The target is a bacterial TetR-family transcriptional regulator with a Firmicutes-type C-terminal domain.

Target sequence: MIEQFRNQELAQLHSRMNYDDILKFFAGMIEFMIREKILKKGNPELMAAQLALPVTAWINLCDREPSREEEAMGLIEKHVKQFFEIYKR

Starting nanobody, numbered sequentially like the target: QVQLVESGGGSVQAGGSLRLSCVASGDTYLAFGLGWFRQAPGKEREGVAALDAFYNATYYADSVKGRFTVSLDNAKNTVYLQMNSLKPEDTALYYCAAGLIILRSRFRASRYKYWGQGTQVTVSA

Structure prediction before any mutation:
Amino acid sequence: MIEQFRNQELAQLHSRMNYDDILKFFAGMIEFMIREKILKKGNPELMAAQLALPVTAWINLCDREPSREEEAMGLIEKHVKQFFEIYKR
Amino acid sequence: QVQLVESGGGSVQAGGSLRLSCVASGDTYLAFGLGWFRQAPGKEREGVAALDAFYNATYYADSVKGRFTVSLDNAKNTVYLQMNSLKPEDTALYYCAAGLIILRSRFRASRYKYWGQGTQVTVSA
């Protein structure tokens, strides 16, 4: 019972990490920023994937290997900064 | 370069309610971890509520679960803390904080790079 309950919680946690919802959110943010001339013109869905998917990968690394949290955080920060530097108008 | 400005603090009797607001401006795309912290006189700062905008998840300290609700209005770049059933123990200076991502350390202040000035909440018996 306790083990089965924990497995259900893990499955629910993974379903809350719905990549479609994450990508929709970031695509909307990026589309707005393109409209406001903050970012260069481009495909908002592809830019959202380029921004968000590596972040999810490093978060997943943290979950598997908690001792690497500071490493993952550093990579996420560098990646996000570089993304906006590349795409800023 | 995110600026945070809190408002909504004040004095209230025990059992009352207050709603804190935190308006974010600047490079808000650098702030997917949002948190509320509080510090009472003579005590260490503690995390109260956190919102992970990347995964759309909320977290609460045990002492406030069921009484406090954190939420985000993206259109206004404003984070809210609804505080119900207030107790004298909730008296503190409340800070809005933002960081890139909060991960597992959601109540660790060092995860939050940007901080507001604080708004005082006083709850009388």

All structures and binding outcomes here are computed predictions, not measurements.

## Variant 1: Y55M

Y55M is predicted to leave association with the target essentially unchanged. The CDR2 tyrosine lies against the target's I22 and I59, whereas methionine keeps only I59. A flexible hydrophobic chain seems an adequate substitute, but the starting design remains the running best.

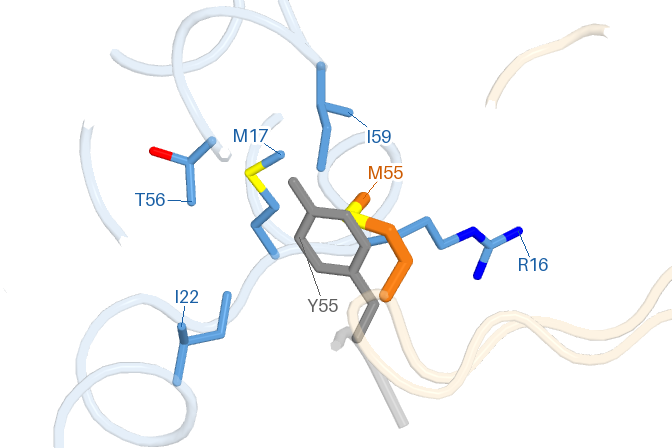
Y55M near target M17, I22 and I59, with the old side chain gray, the new one orange and target residues blue. Only one of the repeated predictions is pictured each time, with dashes for its possible hydrogen bonds; only those that persist from model to model count as bonds in the text.

## Variant 2: L103I

The predicted effect of L103I is favorable. In CDR3, leucine meets the target's I59 and E69, while isoleucine holds only I59. The contacts do not explain the gain, though branching nearer the backbone may suit the loop's shape. This variant becomes the running best.

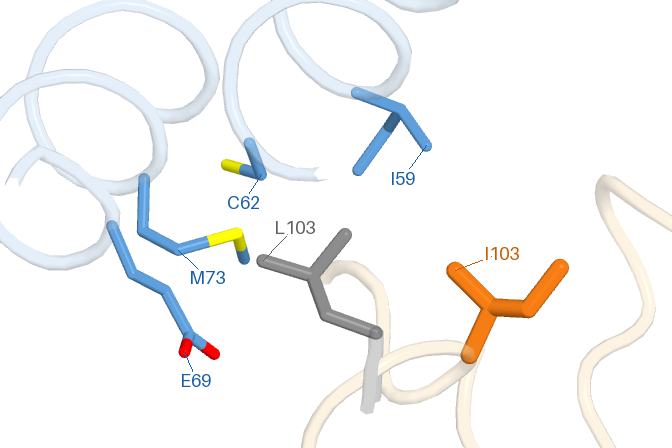
L103I with target I59, C62, E69 and M73.

## Variant 3: D27G

With D27G, binding is expected to decrease relative to the running best. Neither residue at this CDR1 position makes lasting contact with the target, and the binder's L30 even gains contact with target F84. The cost may be indirect, since glycine can loosen a loop. D27 stays.

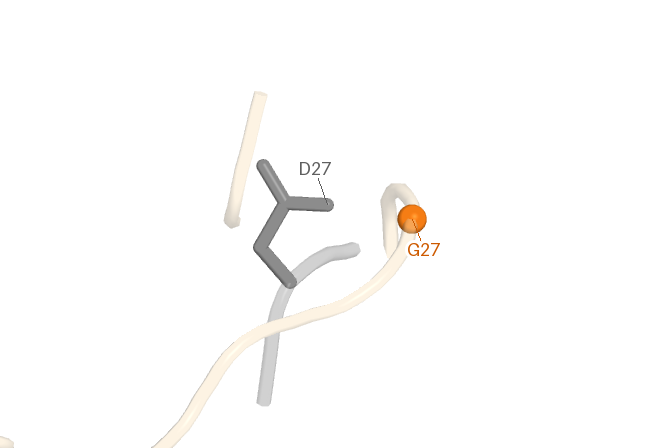
D27G, with the old binder laid onto the new pose and no target residue close enough to draw.

## Variant 4: L100S and R111K

Modelling L100S with R111K gives impaired binding. In CDR3, L100 covers the target's I76, E77 and V80, but the small, polar serine reaches only E77. Lysine keeps the charge of R111 yet loses its salt bridge to target E70 and its contact with M73. The binder's I101 picks up target I76, apparently without compensating. Either replacement could be responsible, and neither is kept.

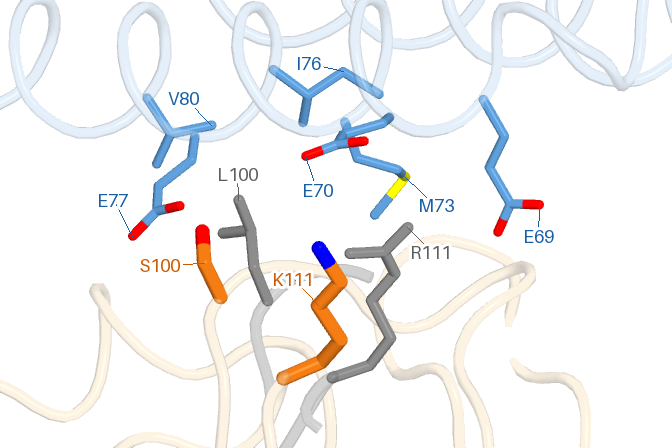
L100S and R111K with target E70, M73, I76, E77 and V80.

## Variant 5: Y55L

After Y55L, the binder is predicted to lose affinity against the running best. Leucine only grazes the target's M17, I22 and I59, and the binder's R108 loses a salt bridge to target E69. Since methionine is tolerated here, reach or shape probably matters more than hydrophobicity alone. The replacement is dropped.

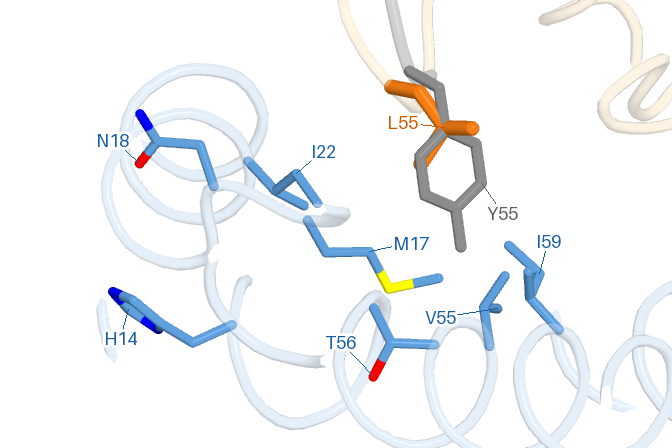
Y55L with target M17, I22 and I59.

## Variant 6: F54M

Relative to the running best, F54M weakens the modelled association. This CDR2 phenylalanine sits among the target's I22, F26, A52, V55 and T56, of which methionine retains only F26 and V55. A broad ring seems to fill this largely hydrophobic pocket better than a slender chain. F54 stays.

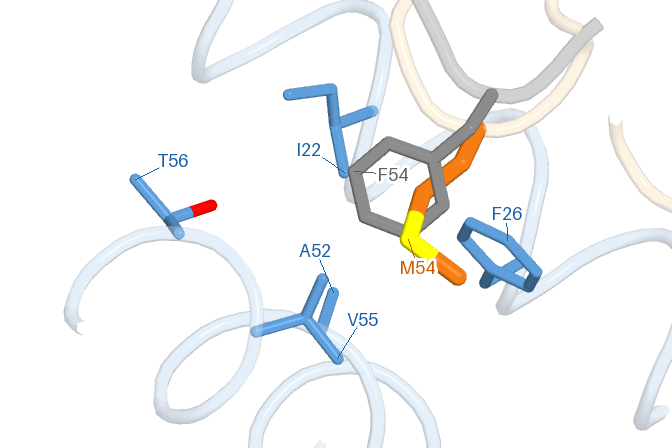
F54M with target I22, F26, A52, V55 and T56.

## Variant 7: R104G and S105G

R104G together with S105G is computed to be unfavorable. In CDR3, R104 rests against target C62, hydrogen-bonds to its backbone and forms a salt bridge with D63, while S105 brushes target E69. Neither glycine engages the target. Lost arginine contacts and a floppier loop are both plausible causes, and the pair is discarded.

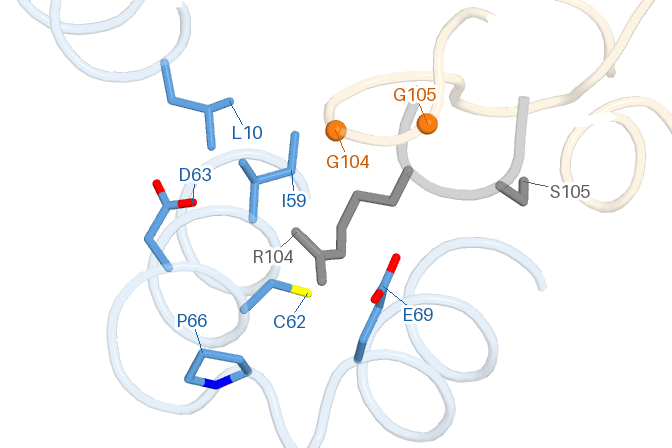
R104G and S105G with target C62, D63 and E69.

## Variant 8: Y55R and R104F

Binding is expected to fall when Y55R is combined with R104F. R55 only skims the target's M17 and I59. F104 finds target I59, C62, E69 and M73, but cannot supply the arginine's hydrogen bond to C62 or salt bridge to D63. Nonpolar contact may be a poor trade at this acidic patch, although the two effects cannot be separated. Neither replacement carries forward.

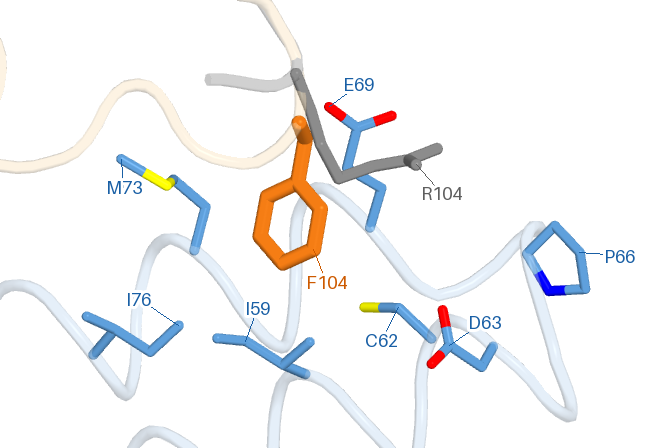
R104F with target I59, C62, D63, E69 and M73.

## Variant 9: F32D and Y55L

The model gives severely impaired binding for F32D with Y55L. In the running best, F32 of CDR1 contacts target F26, and Y55 contacts target I22 and I59. The variant cannot be placed reliably, so its contacts are unknown. Y55L alone costs less, suggesting that a charge beside the target's aromatic ring adds to the damage. Both are dropped.

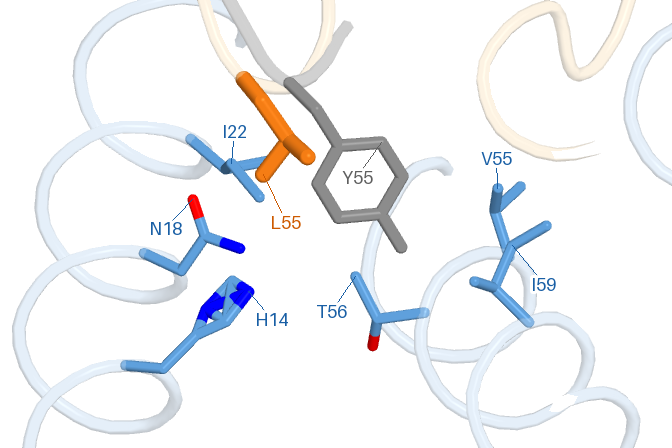
Y55L near target I22 and I59, with the variant laid onto the earlier design's pose.

## Variant 10: Y55R and L100V

After Y55R and L100V, the binder shows a large predicted gain in affinity. R55 gives up target I22 but lies along M17 and I59, as arginine's long aliphatic stem allows. V100 keeps target E77 while releasing I76 and V80. Nearby, the binder's I101 gains target I59 and I76, and its I103 gains C62, although its R108 loses the salt bridge to E69.

The smaller valine may let CDR3 settle more closely, but neither replacement is tested alone. Both enter the running best.

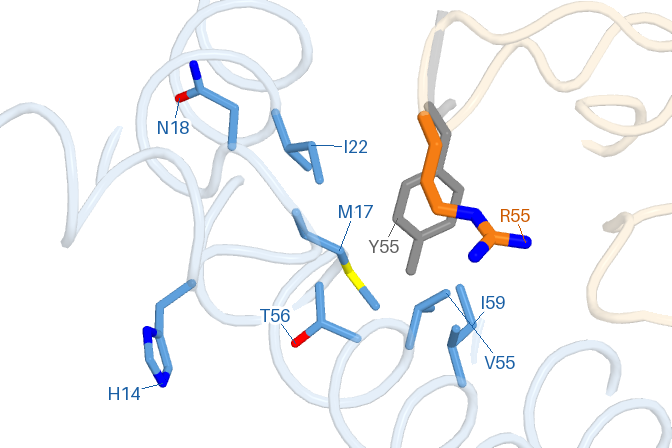
Y55R with target M17, I22 and I59.

## Variant 11: R104S

R104S greatly weakens the predicted association. Arginine now lies against the target's C62 and P66, with a backbone hydrogen bond to E69, whereas serine offers only a hydrogen bond to E69. The binder's I103 also loses target I59, and its K113 loses a salt bridge to E77. The long side chain appears to help seat the whole loop, and R104 stays.

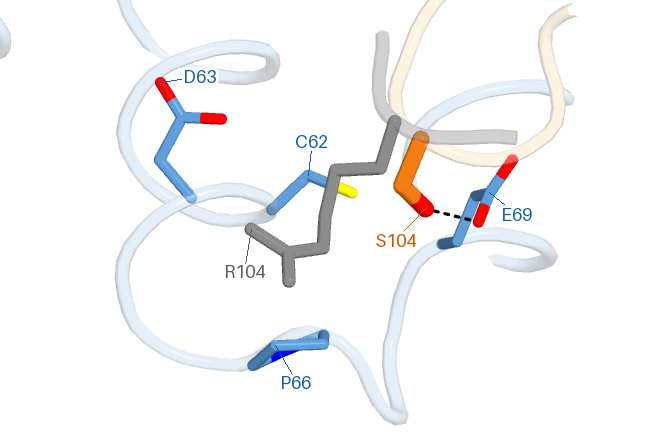
R104S with target C62, P66 and E69.

## Variant 12: R111G

The computed effect of R111G is strongly unfavorable. Arginine pairs with target E69 and leans on M73, while glycine leaves only a faint touch on M73. Other CDR3 contacts go too: I103 with target I59, R104 with C62, and the hydrogen bond from S105 to E69. R111 probably braces the loop against the target, and it is retained.

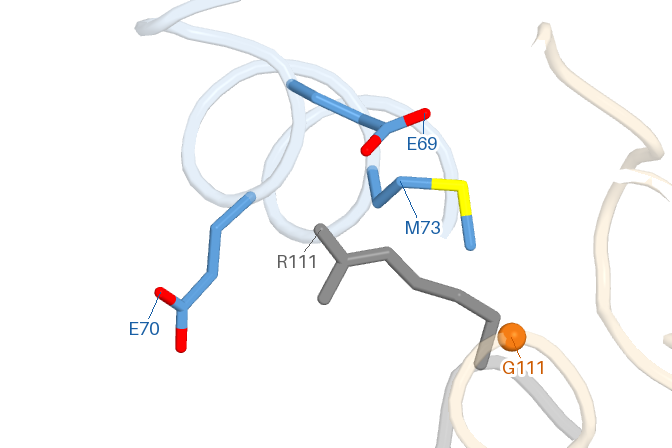
R111G with target E69, E70 and M73.

## Variant 13: F32L

With F32L, binding is expected to increase over the running best. Leucine contacts target F26 just as phenylalanine does, so the contacts leave the gain unexplained. The position appears to accept a hydrophobic side chain without needing a ring. F32L joins the running best.

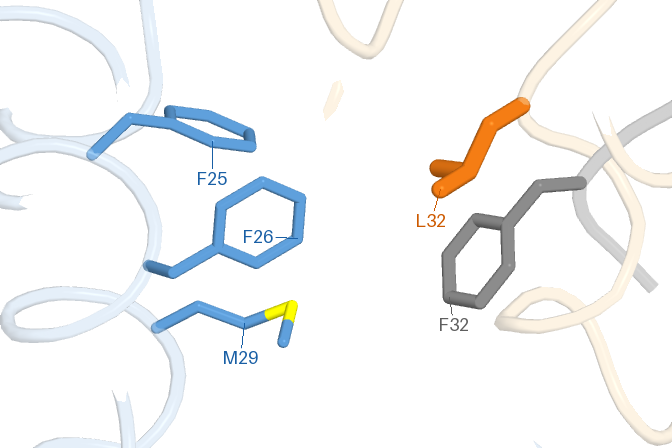
F32L with target F25, F26 and M29.

## Variant 14: I103T and R111Q

Modelled binding is greatly impaired by I103T with R111Q. Threonine keeps the target's C62, E69 and M73 and adds a hydrogen bond to E69, but loses I59. Neutral glutamine forfeits the salt bridge to target E69 and only grazes that residue and M73. The loss fits the earlier sensitivity of R111, though threonine may share the blame. Neither is kept.

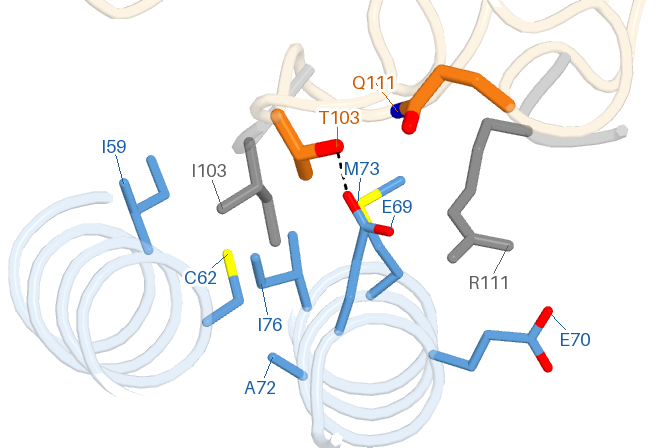
I103T and R111Q with target I59, C62, E69 and M73.

## Variant 15: I101W and K113N

After I101W and K113N, predicted affinity falls far below the running best. I101 nestles among the target's I59, M73 and I76, but tryptophan makes no lasting contact and the binder shifts, suggesting that the ring is too bulky. Asparagine removes the charge of K113 from near the like-charged target K81, but also its salt bridge to E77. The two effects are entangled, and both replacements are discarded.

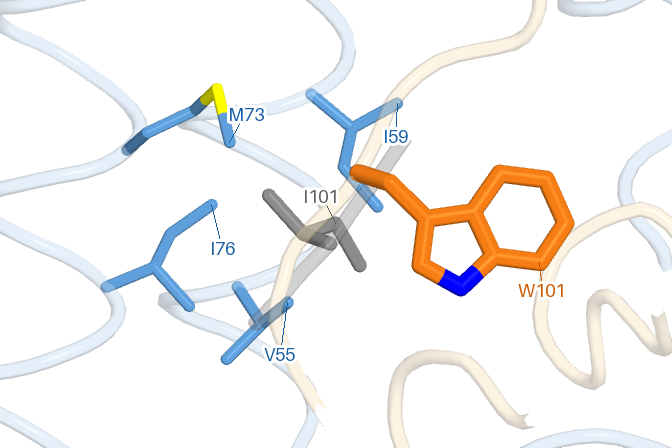
I101W with target I59, M73 and I76.

## Variant 16: L32W

Relative to the running best, L32W makes little difference to the predicted association. Tryptophan keeps target F26 and extends to L51 and V80. There seems to be room for a large hydrophobic group here, but the extra contact brings no clear benefit. L32 stays.

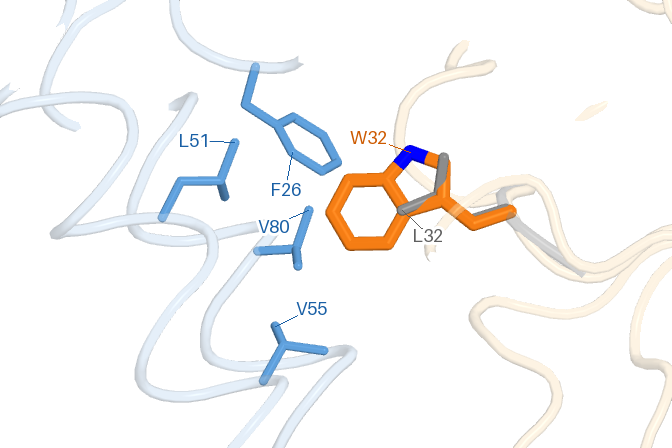
L32W with target F26, L51 and V80.

## Variant 17: Y59K

Y59K is predicted to be strongly unfavorable. Neither residue at this CDR2 position holds on to the target, yet the binder shifts. Its R55 leaves target M17 and I59 for a salt bridge with D63, and its L30 loses target V80. The tyrosine may support the binding loops from within the nanobody, and it is retained.

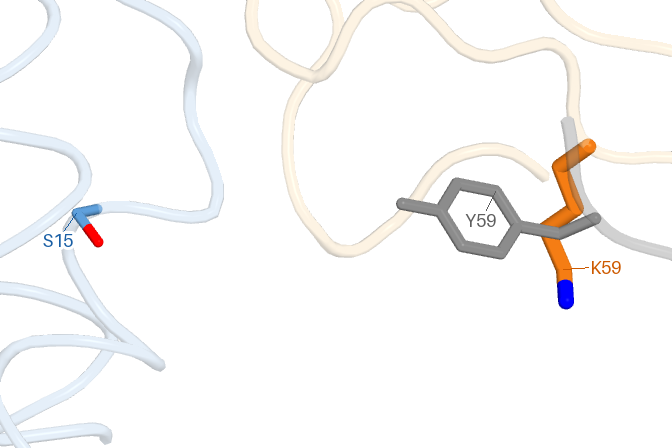
Y59K near target S15.

## Variant 18: Y59D

Binding is expected to drop sharply with Y59D. Aspartate, like tyrosine, makes no sustained target contact. Some contacts form elsewhere, but the binder's L30, I101 and I103 lose target V80, I59 and E69, respectively. With both charges faring badly, loss of the tyrosine is the likelier cause. Y59 stays.

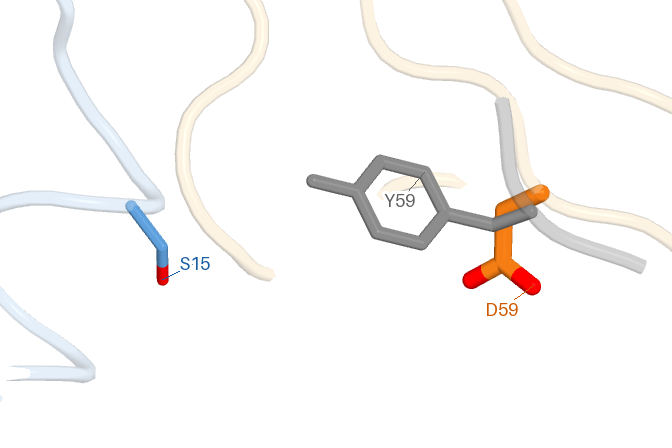
Y59D near target S15.

## Variant 19: I103V

The model gives impaired binding for I103V. Valine, one carbon smaller, keeps the target's C62, E69 and M73 but no longer reaches I59, and the binder's I101 loses target M73. Since leucine also fares worse than isoleucine, both length and branching seem to matter. I103 stays.

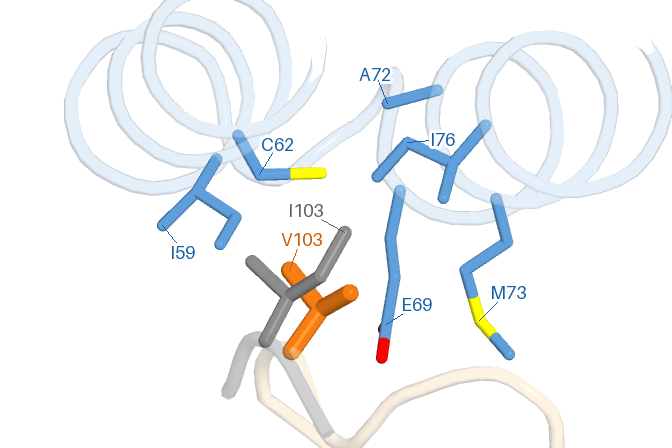
I103V with target I59, C62, E69 and M73.

## What the target wants

The overall best design carries F32L, Y55R, L100V and L103I. It has a confidently modelled interface and is predicted to bind far better than the start.

Final sequence: QVQLVESGGGSVQAGGSLRLSCVASGDTYLALGLGWFRQAPGKEREGVAALDAFRNATYYADSVKGRFTVSLDNAKNTVYLQMNSLKPEDTALYYCAAGVIIIRSRFRASRYKYWGQGTQVTVSA

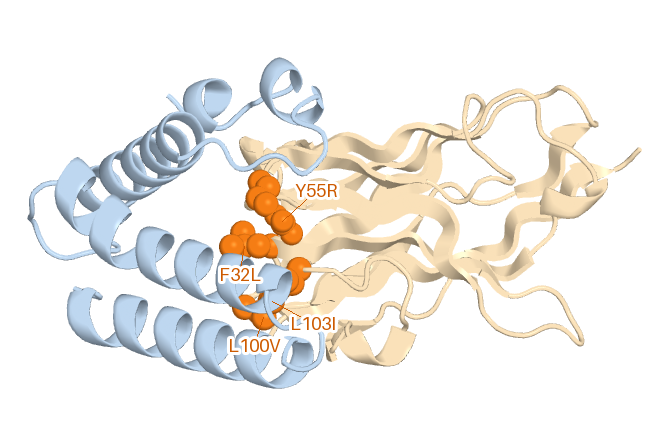
The final complex, with the target pale blue, the binder pale orange and side chains that differ from the start as orange spheres.

The predictions favor well-fitted hydrophobic side chains at the heart of the interface. These are the binder's F54 in the pocket around target I22, F26 and V55, and its I101 and I103 against target I59 and M73. Binder position 32 does best with leucine or tryptophan beside target F26. The binder's R55 and V100 are favored as a pair, lying against target M17 and I59, and I76 and E77, respectively.

At the acidic patch, the predictions favor arginine at binder positions 104 and 111, combining salt bridges to target D63 and E69 with contact along C62, P66 and M73. They argue against shortening those arginines, trimming I103, and placing methionine at binder position 54 or leucine at 55. Aspartate at 32 and tryptophan at 101 are suspect, though tested only in pairs. They also favor keeping the binder's D27 and Y59, which appear to matter without gripping the target.